The binder covers a largely greasy pocket on the target, lined with aromatic, aliphatic and methionine side chains. Around it run loops rich in proline and glycine, and one stretch carrying both positive and negative charge. The target is a glyoxalase/bleomycin resistance protein/dioxygenase from Actinomycetota, and the binder is a nanobody. Every structure and every effect on binding described here is computed by a predictive model; none has been measured at the bench.

Target sequence: MARMNPKLTHFAINADDVDATQAFYRAVFGWQFQDYGPPGFVQILDASGSAPIGAIQQRRQLLDDEPTRGFECTFGVDDVEAVRERVLAAGGRILMEKFTISKVGTLIAFEDPGGNPALAMEYDDDAE
Starting binder sequence: EVQLVESGGGLVQPGGSLRLSCAASGFDFRFFAMAWFRQAPGKEREFVAESANPDVAYYGASVVGRFTMSRDDSKNTVYLQMNSLRAEDTAVYYCAARFGSGISPEYDYWGQGTLVTVSS

Predicted complex (target, then binder):
């Protein structure tokens, strides 16, 4: 059953220089950060320091031969397979087929007809 | 089915070099950060290096300046060039993969490991 009103649940900032990007957003938005995993992976907390809102990550390439620019947005959905079918029917294409992140959920990556990559995640705390 | 297969381990003298390879299959390599970890007998697994794209890699403090990680996305393969090896580099070296976004730091896939022994 597809979500009636999908919501932005995560954003990731692709960066060639994670430290410089972190310093920029600290200065401009007052975000706080924490290390949460390997080097070069930085979780973004809101100004109060209490809740994660996204991450700064090593730049990756979701489209062939073109580094991802801007922010990768992940939208929470009720039924990622239904979203996959709707993406294709609406003129998009699938960049990454369903993949399950353990204890997080199952997601796809897609490109809209405007050339923008995005992700849809069916969250499932019991995902294997 | 996802598979990560390491190769290139062996016996080497201190000061020597080795190059490890990890061949990956079963996932779209573009979307993953690839990493090397190592585990010496009786010790915790230690982060060695990670790369989410061919241009950049991050290293653990104990290996920075001596090890170089690279990835060839066209071959779904990552490499670890280990120079100036020391006895403390003796370990089983593991290839690992995680989804490359900032959604999760956890590594979902691990190889079987390849043994590197550095001794006189």
């Amino acid at each position: 059953m597809a979500r009636m009103n999908p919501k932005l649940t995560h954003f990731a900032i692709n960066a060639d220089d994670v430290d410089a990007t972190q310093a920029f957003y600290r200065a401009v938005f007052g975000w706080q950060f924490q290390d949460y995993g390997p080097p070069g992976f930085v979780q973004i907390l809101d100004a109060s320091g209490s809740a994660p809102i996204g991450a700064i990550q090593q730049r990756r390439q979701l489209l062939d031969d073109e580094p991802t620019r801007g922010f990768e947005c992940t939208f929470g959905v009720d039924d990622v397979e239904a979203v996959r079918e709707r993406v294709l029917a609406a003129g998009g294409r699938i960049l990454m087929e369903k993949f399950t992140i353990s204890k997080v959920g199952t997601l796809i990556a897609f490109e809209d007809p405007g050339g923008n990559p995005a992700l849809a995640m069916e969250y499932d705390d019991d995902a294997e | 089915e996802v598979q990560l297969v390491e190769s290139g381990g062996g016996l080497v003298q201190p000061g020597g070099s080795l190059r490890l390879s990890c061949a990956a299959s079963g996932f779209d390599f573009r979307f993953f950060a690839m990493a090397w970890f190592r585990q010496a007998p009786g010790k915790e697994r230690e982060f060695v290096a990670e790369s989410a794209n061919p241009d950049v890699a991050y290293y653990g403090a104990s290996v920075v300046g001596r090890f170089t990680m690279s990835r060839d996305d066209s071959k779904n393969t990552v490499y670890l060039q280990m120079n100036s090896l020391r006895a403390e580099d003796t370990a089983v070296y593991y290839c690992a993969a995680r989804f490359g976004s900032g959604i999760s730091p956890e590594y979902d896939y691990w190889g079987q490991g390849t043994l590197v022994t550095v001794s006189s």

Residue numbers simply count along each chain, so they don't follow an antibody numbering scheme. In the starting model, binder F99 and I103, both in CDR3, enter the greasy pocket. F99 meets target M96, F99, I101, L107 and L119, while I103 meets H10, T74 and M121. In CDR1, binder F31 covers L62, L95, M96 and A109, and R30 forms a salt bridge with D64. CDR2 lies along target P38 to G40 and Q58. The starting binder is the first reference. Each design below is built on the reference of the moment, which changes only when a design is predicted to improve on it.

## Design 1: Y58F and Y109E

Should Y58F and Y109E be adopted together, the target is predicted to be held equally tightly, so the reference stays. Y58 sits in CDR2 against target P39, G40 and Q58, and F58 keeps all three contacts. Y109, late in CDR3, touches target F99, and E109 mostly gives that up. Neighboring D108 now reaches target I101. My inference is that Y58's hydroxyl matters little, since the ring alone holds the same surface.

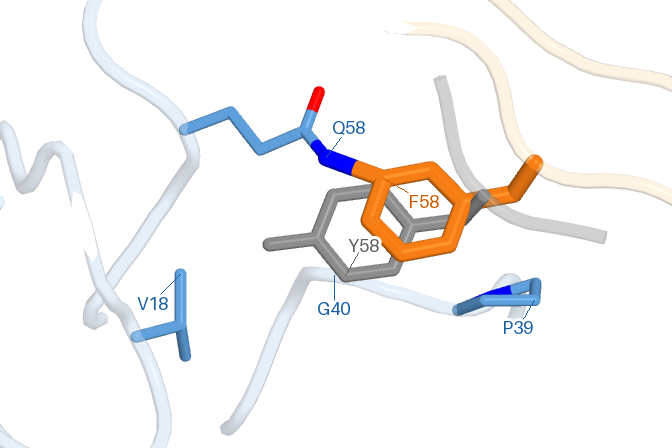
Y58F beside target residues V18, P39, G40 and Q58, with the old side chain in gray, the new one in orange and the target in blue. Only one of the repeated predictions is pictured each time, with dashes for its possible hydrogen bonds; the discussion ignores those that don't recur across predictions.

## Design 2: F31V and S51Y

I'd call F31V with S51Y a predicted loser for binding the target, and the reference stays. F31 is in CDR1, where its ring covers target L62, L95, M96 and A109. V31 keeps the backbone H-bond to R60 but reaches only L62 and M96. In CDR2, Y51 finds no lasting contact of its own, and E50 and A52 both lose H-bonds to Q58. The smaller valine probably fills the greasy patch less well, though the pair can't be separated.

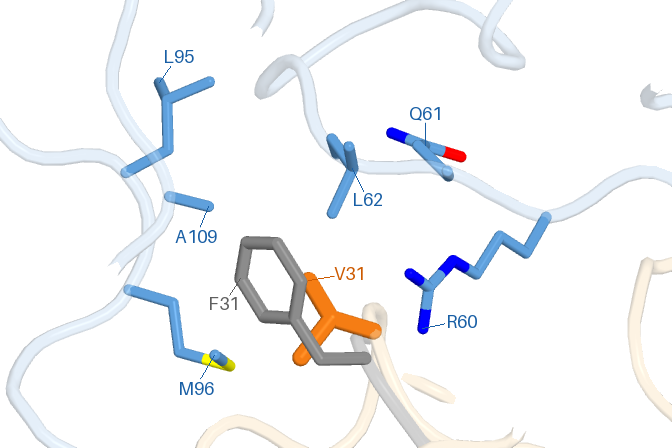
F31V beside target residues R60, Q61, L62, L95, M96 and A109.

## Design 3: Y58R and P105G

Entry — Y58R with P105G, binder against the target: no change from the running best is predicted. The reference stays. R58 holds on to G40 but leaves P39 and Q58. In CDR3, P105 rests against target Y36 and F41; G105 has no side chain to do so and offers a backbone H-bond to Y36 instead. G102 loses its backbone H-bonds to H10 and Q57, while S101 gains one to H10. Gains and losses may roughly cancel.

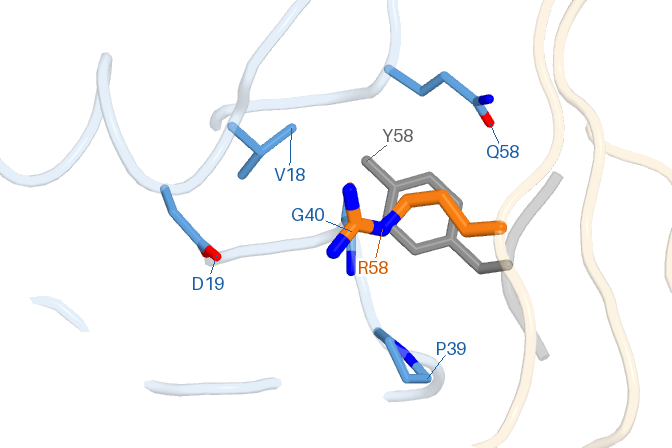
Y58R beside target residues V18, D19, P39, G40 and Q58.

## Design 4: P54A and V56K

If P54A and V56K are engineered into this binder, the target is expected to find it an unchanged partner. The reference stays. Both positions are in CDR2, at the edge of the interface. P54 has no lasting contact with the target, and neither does A54. V56 only grazes Q58, whereas K56 forms an H-bond to the backbone of D16. Over in CDR1, R30 loses its H-bonds to the backbone of L62 and L95. The new edge contact may simply offset those losses.

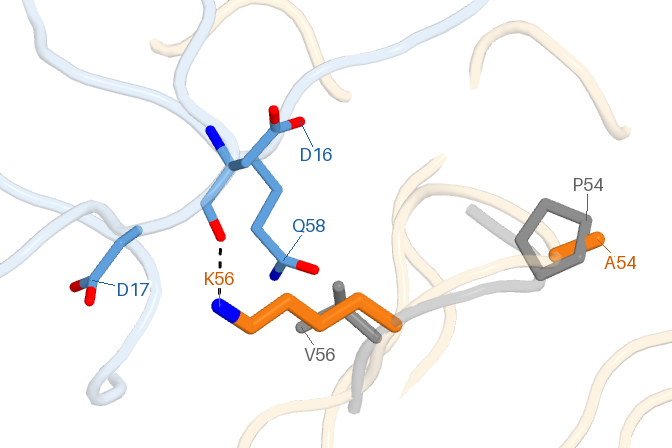
V56K and P54A beside target residues D16, D17 and Q58.

## Design 5: D28K

Engineered into the running best, the D28K mutation is predicted to tighten binding to the target. D28 lies in CDR1 and makes only slight contact with target L95. K28 forms an H-bond to the backbone of L95. Nearby, R30 gives up its own H-bond there and takes up Q61, and binder F99 gains a backbone H-bond to R60. As the only mutation, D28K earns the credit. The likely reason is that lysine, longer and oppositely charged, makes a contact that aspartate doesn't. This design becomes the reference.

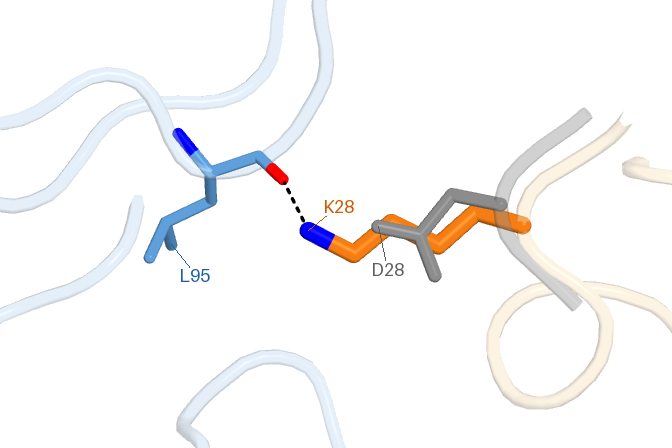
D28K beside target residue L95.

## Design 6: E50Q and F99L

Binding is evaluated in the model for E50Q with F99L, a pair predicted neither to help nor to hurt. The reference stays. In CDR2, E50 has an H-bond to Q58, and Q50 swaps it for one to the backbone of P39. In CDR3, L99 keeps target M96, F99 and L107 and adds I101, but loses L119 and both its contacts with R60. Leucine is still greasy, which probably explains why the pocket accepts it here.

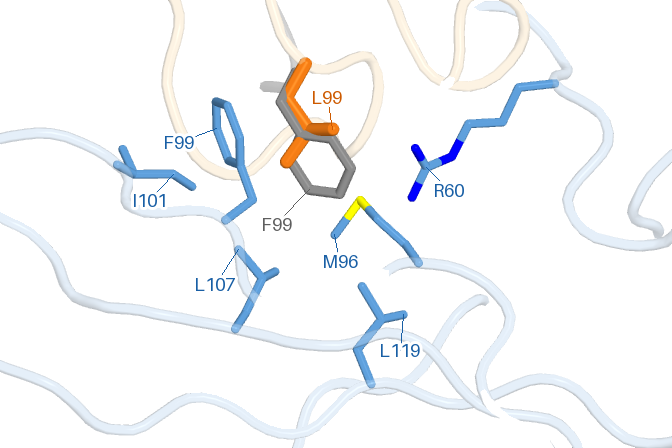
F99L beside target residues R60, M96, F99, I101, L107 and L119.

## Design 7: Y58R

Should Y58R be adopted on its own, the target is predicted to be held equally tightly. The reference stays. This time R58 keeps P39 and G40 and forms a salt bridge with target D19. In exchange, Q58 loses its contact with residue 58 and its H-bond with E50, and binder F99 loses its backbone H-bond to R60. The new charge pairing may do no more than pay for what it displaces.

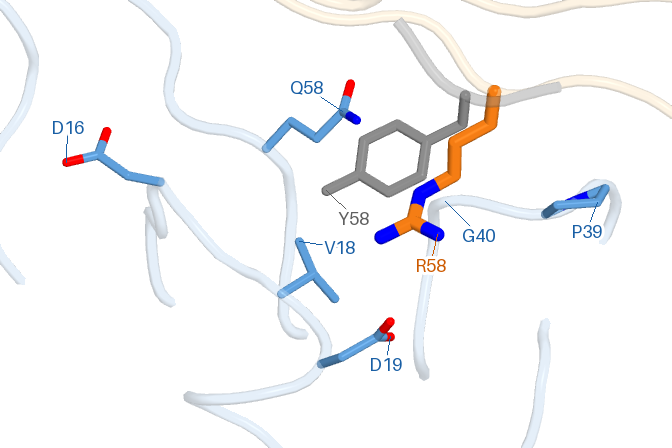
Y58R beside target residues D16, V18, D19, P39, G40 and Q58.

## Design 8: F31L

I'd call F31L neutral for binding the target, as far as the model can tell, and the reference stays. L31 keeps the backbone H-bond to R60 and still covers L62 and M96, but leaves L95. Neighboring F32 picks up M96, and I103 picks up M121. Leucine is greasy and larger than valine, so it probably covers enough of the patch.

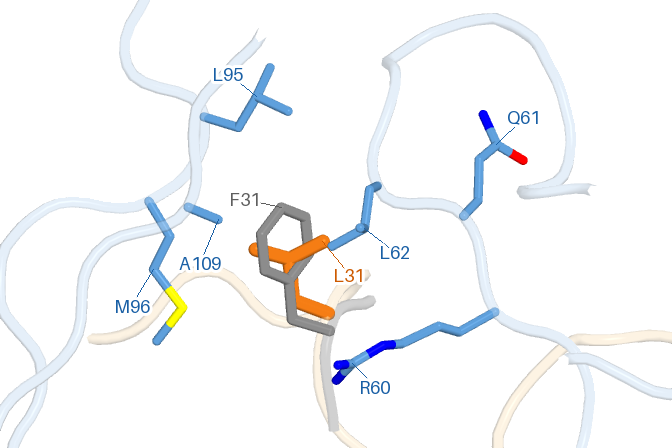
F31L beside target residues R60, Q61, L62, L95, M96 and A109.

## Design 9: F32W

Entry — F32W, binder against the target: the model predicts no change from the running best. The reference stays. F32, in CDR1, stacks its side chain against target F99, and W32 does the same. Around it, binder V2 and F27 now reach target F99 too, while binder F99 lets go of it and loses its backbone H-bond to R60. Both side chains are large aromatics, which likely explains the even result.

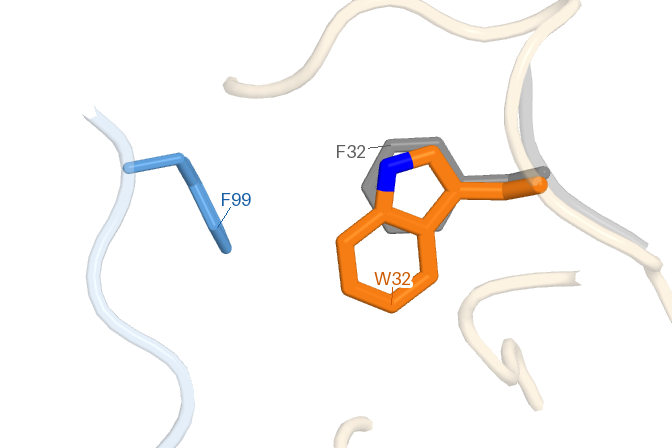
F32W beside target residue F99.

## Design 10: K28E and P105L

If K28E and P105L are engineered into this binder, the target is expected to find it a looser partner. The reference stays. K28 has its H-bond to the backbone of L95; E28 loses it and lies against M96 instead. L105 keeps Y36 and adds F41, so its own contacts look no poorer. Elsewhere, binder F99 and S101 both lose H-bonds to R60. Restoring a negative charge at 28 may be part of the problem, but P105L came with it and can't be cleared.

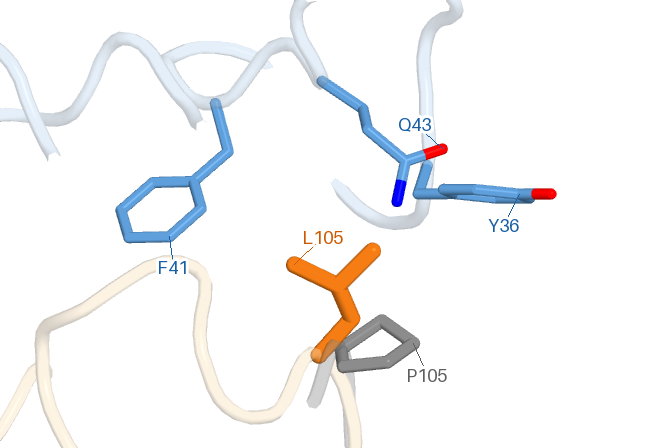
P105L beside target residues Y36, F41 and Q43.

## Design 11: F31M and D108Q

Engineered into the running best, the F31M and D108Q mutations are predicted to preserve binding to the target. The reference stays. M31 keeps every contact F31 has: the backbone H-bond to R60, and L62, L95 and M96. In CDR3, Q108 still touches target F99 as D108 does. R30 loses its salt bridge with D64, which might have been expected to cost more. Methionine is long and greasy, so it plausibly replaces the phenylalanine ring here.

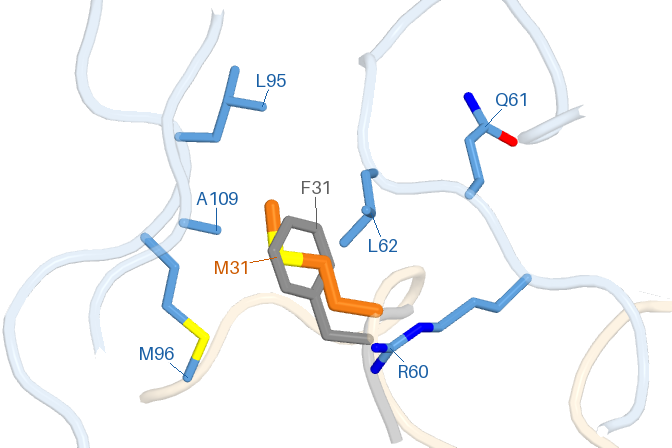
F31M beside target residues R60, Q61, L62, L95, M96 and A109.

## Design 12: F31Y and P105L

Binding is evaluated in the model for F31Y with P105L, and the pair is predicted to hurt it. The reference stays. Y31 gains an H-bond to the backbone of L62 but leaves L95. L105 again spans Y36 and F41. As in Design 10, the H-bonds from binder F99 and S101 to R60 disappear. Tyrosine's polar hydroxyl may suit this greasy patch poorly, yet P105L is present as well, so neither mutation can be blamed alone.

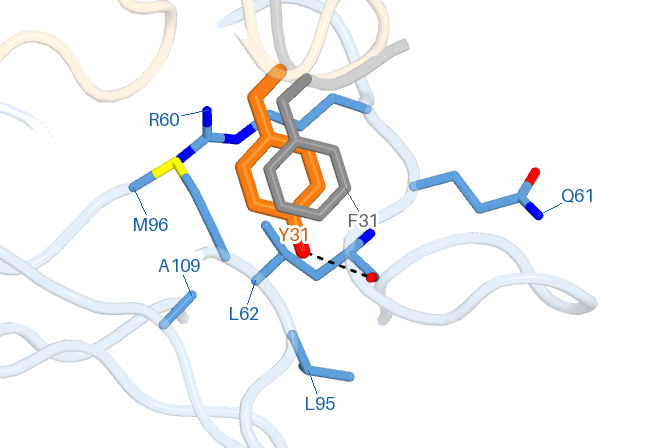
F31Y beside target residues R60, Q61, L62, L95, M96 and A109.

## Design 13: Y58L and G102S

Should Y58L and G102S be adopted, the target is predicted to be held equally tightly. The reference stays. L58 keeps P39 and Q58 and drops G40. In CDR3, G102 sits close to several target residues without a firm hold on any, and S102 stays near only H10 and F41. A52 loses its backbone H-bond to Q58. Leucine probably preserves enough greasy contact beside P39.

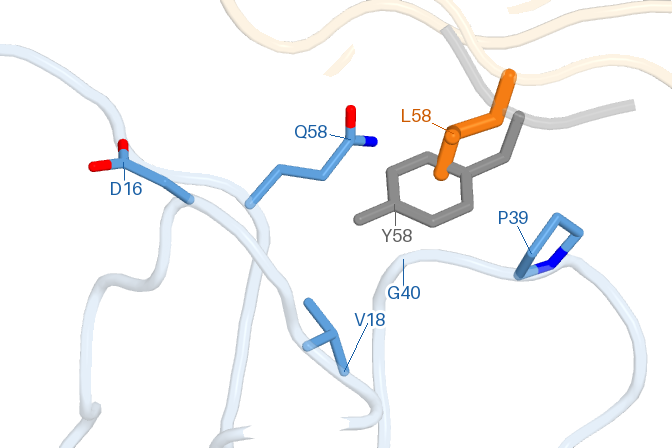
Y58L beside target residues D16, V18, P39, G40 and Q58.

## Design 14: R98H and S101T

I'd call R98H with S101T neutral for binding the target, again by prediction, and the reference stays. Both are in CDR3. H98 settles against target F41, which R98 hardly meets. T101 loses S101's H-bonds to H10 and R60, keeping only light contact with H10, I101 and M121. Binder F99 and D108 also lose target F99. The contacts lean toward a loss, so they don't fully explain the even result.

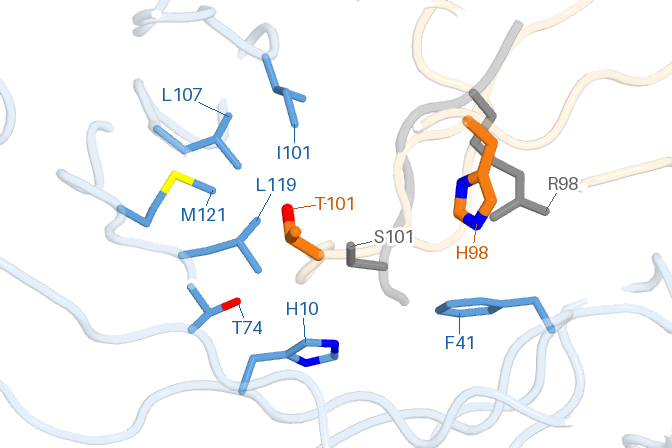
S101T and R98H beside target residues H10, F41, T74, I101, L107, L119 and M121.

## Design 15: S101M and I103D

Entry — S101M with I103D, binder against the target: an improvement on the running best is predicted. M101 gives up S101's H-bonds to H10 and R60 and lies against H10 and T74. I103 leaves H10, and D103 sits loosely near P52. K28 now reaches M96, and P105 reaches F41. A longer, greasier side chain at 101 plausibly suits the pocket, but the gain belongs to the pair. This design becomes the reference.

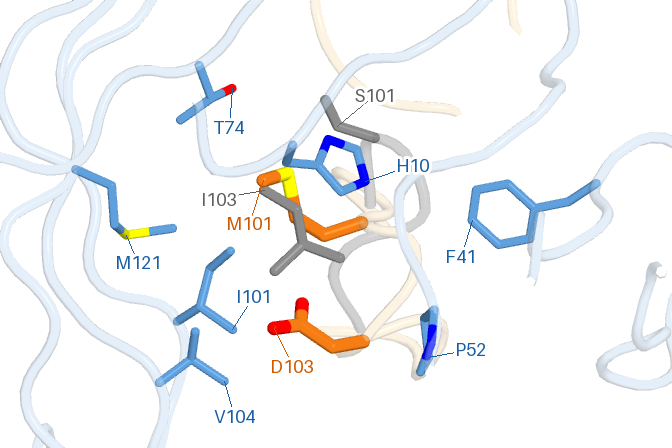
S101M and I103D beside target residues H10, F41, P52, T74, I101, V104 and M121.

## Design 16: N53L and Y58V

If N53L and Y58V are engineered into this binder, the target is expected to find it a tighter partner. Both lie in CDR2. N53 has one H-bond, to the backbone of R59, whereas L53 spreads over R59, R60, Q61 and P67. V58 keeps P39 and Q58 but drops G40. The broader contact at 53 is the likelier source of the gain, though nothing here tests it alone. This design becomes the reference.

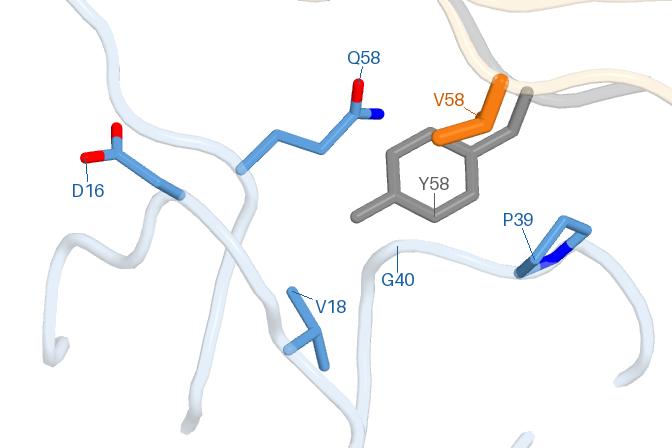
Y58V beside target residues D16, V18, P39, G40 and Q58.

## Design 17: D108R

Engineered into the running best, the D108R mutation is predicted to loosen binding to the target. The reference stays. D108 touches target F99; R108 moves to I101. M101 then loses I101, binder F99 loses target F99, and A52 loses Q58. The bulkier, positively charged arginine probably disturbs its greasy neighbors more than its own new contact repays.

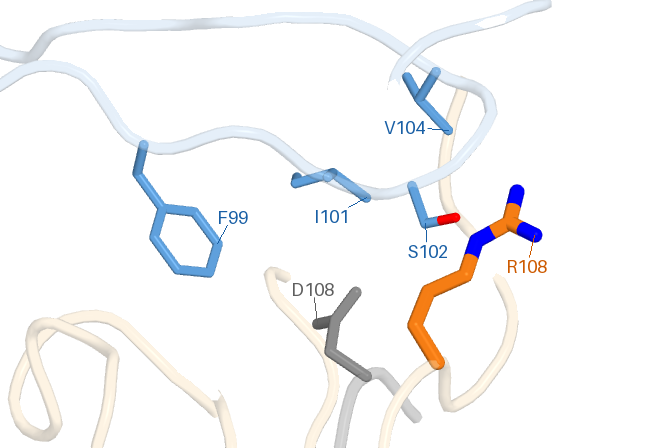
D108R beside target residues F99, I101, S102 and V104.

## Design 18: F32L

Binding is evaluated in the model for F32L, which is predicted to hurt it. The reference stays. L32 still touches target F99, and F27 gains both M96 and F99. Against that, K28 loses M96, A52 loses Q58 and M101 loses I101. Leucine lacks the aromatic ring that phenylalanine and tryptophan share, which may be why it fares worse than either.

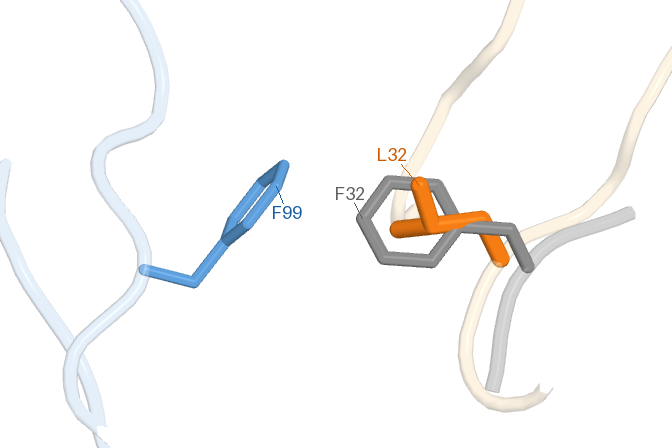
F32L beside target residue F99.

## The final reference

The overall best is the design from entry 16, carrying D28K, N53L, Y58V, S101M and I103D. It is predicted to bind far better than the starting binder.

Final binder sequence: EVQLVESGGGLVQPGGSLRLSCAASGFKFRFFAMAWFRQAPGKEREFVAESALPDVAVYGASVVGRFTMSRDDSKNTVYLQMNSLRAEDTAVYYCAARFGMGDSPEYDYWGQGTLVTVSS

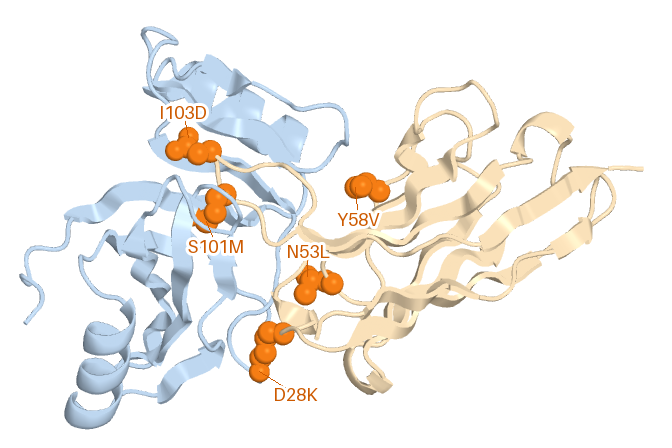
The whole final complex, with the target in pale blue, the binder in pale orange and the side chains that differ from the start as orange spheres.

## What this target wants from a binder

The predictions favor a greasy core ringed by a few well-placed polar contacts. Binder F99 anchors that core among target M96, F99, L107 and L119; leucine is tolerated there, at least alongside E50Q. Position 31 favors a sizeable greasy side chain over L62 and M96: phenylalanine, leucine and methionine all hold up, while valine and tyrosine appear only in weaker pairs. Position 32 favors a large aromatic against target F99.

At position 28, lysine is the clearest single gain, and both designs with an acid there compare poorly with it, although glutamate was tried only beside P105L. R30 bonds with D64 and the neighboring backbone in the final model, but it was never mutated, so its importance is untested. Leucine at 53 and methionine at 101 look promising for their wider greasy contact, each with the caution that it arrived with a partner mutation.

Position 58 is forgiving: aromatic, aliphatic and arginine side chains all pass, so it is a poor place to expect large gains. The predictions advise against arginine at 108, and they give reason to be wary of leucine at 105, which is present in two weaker pairs but never tested alone. More broadly, a new contact at the edge is worth little if it costs contacts in the core.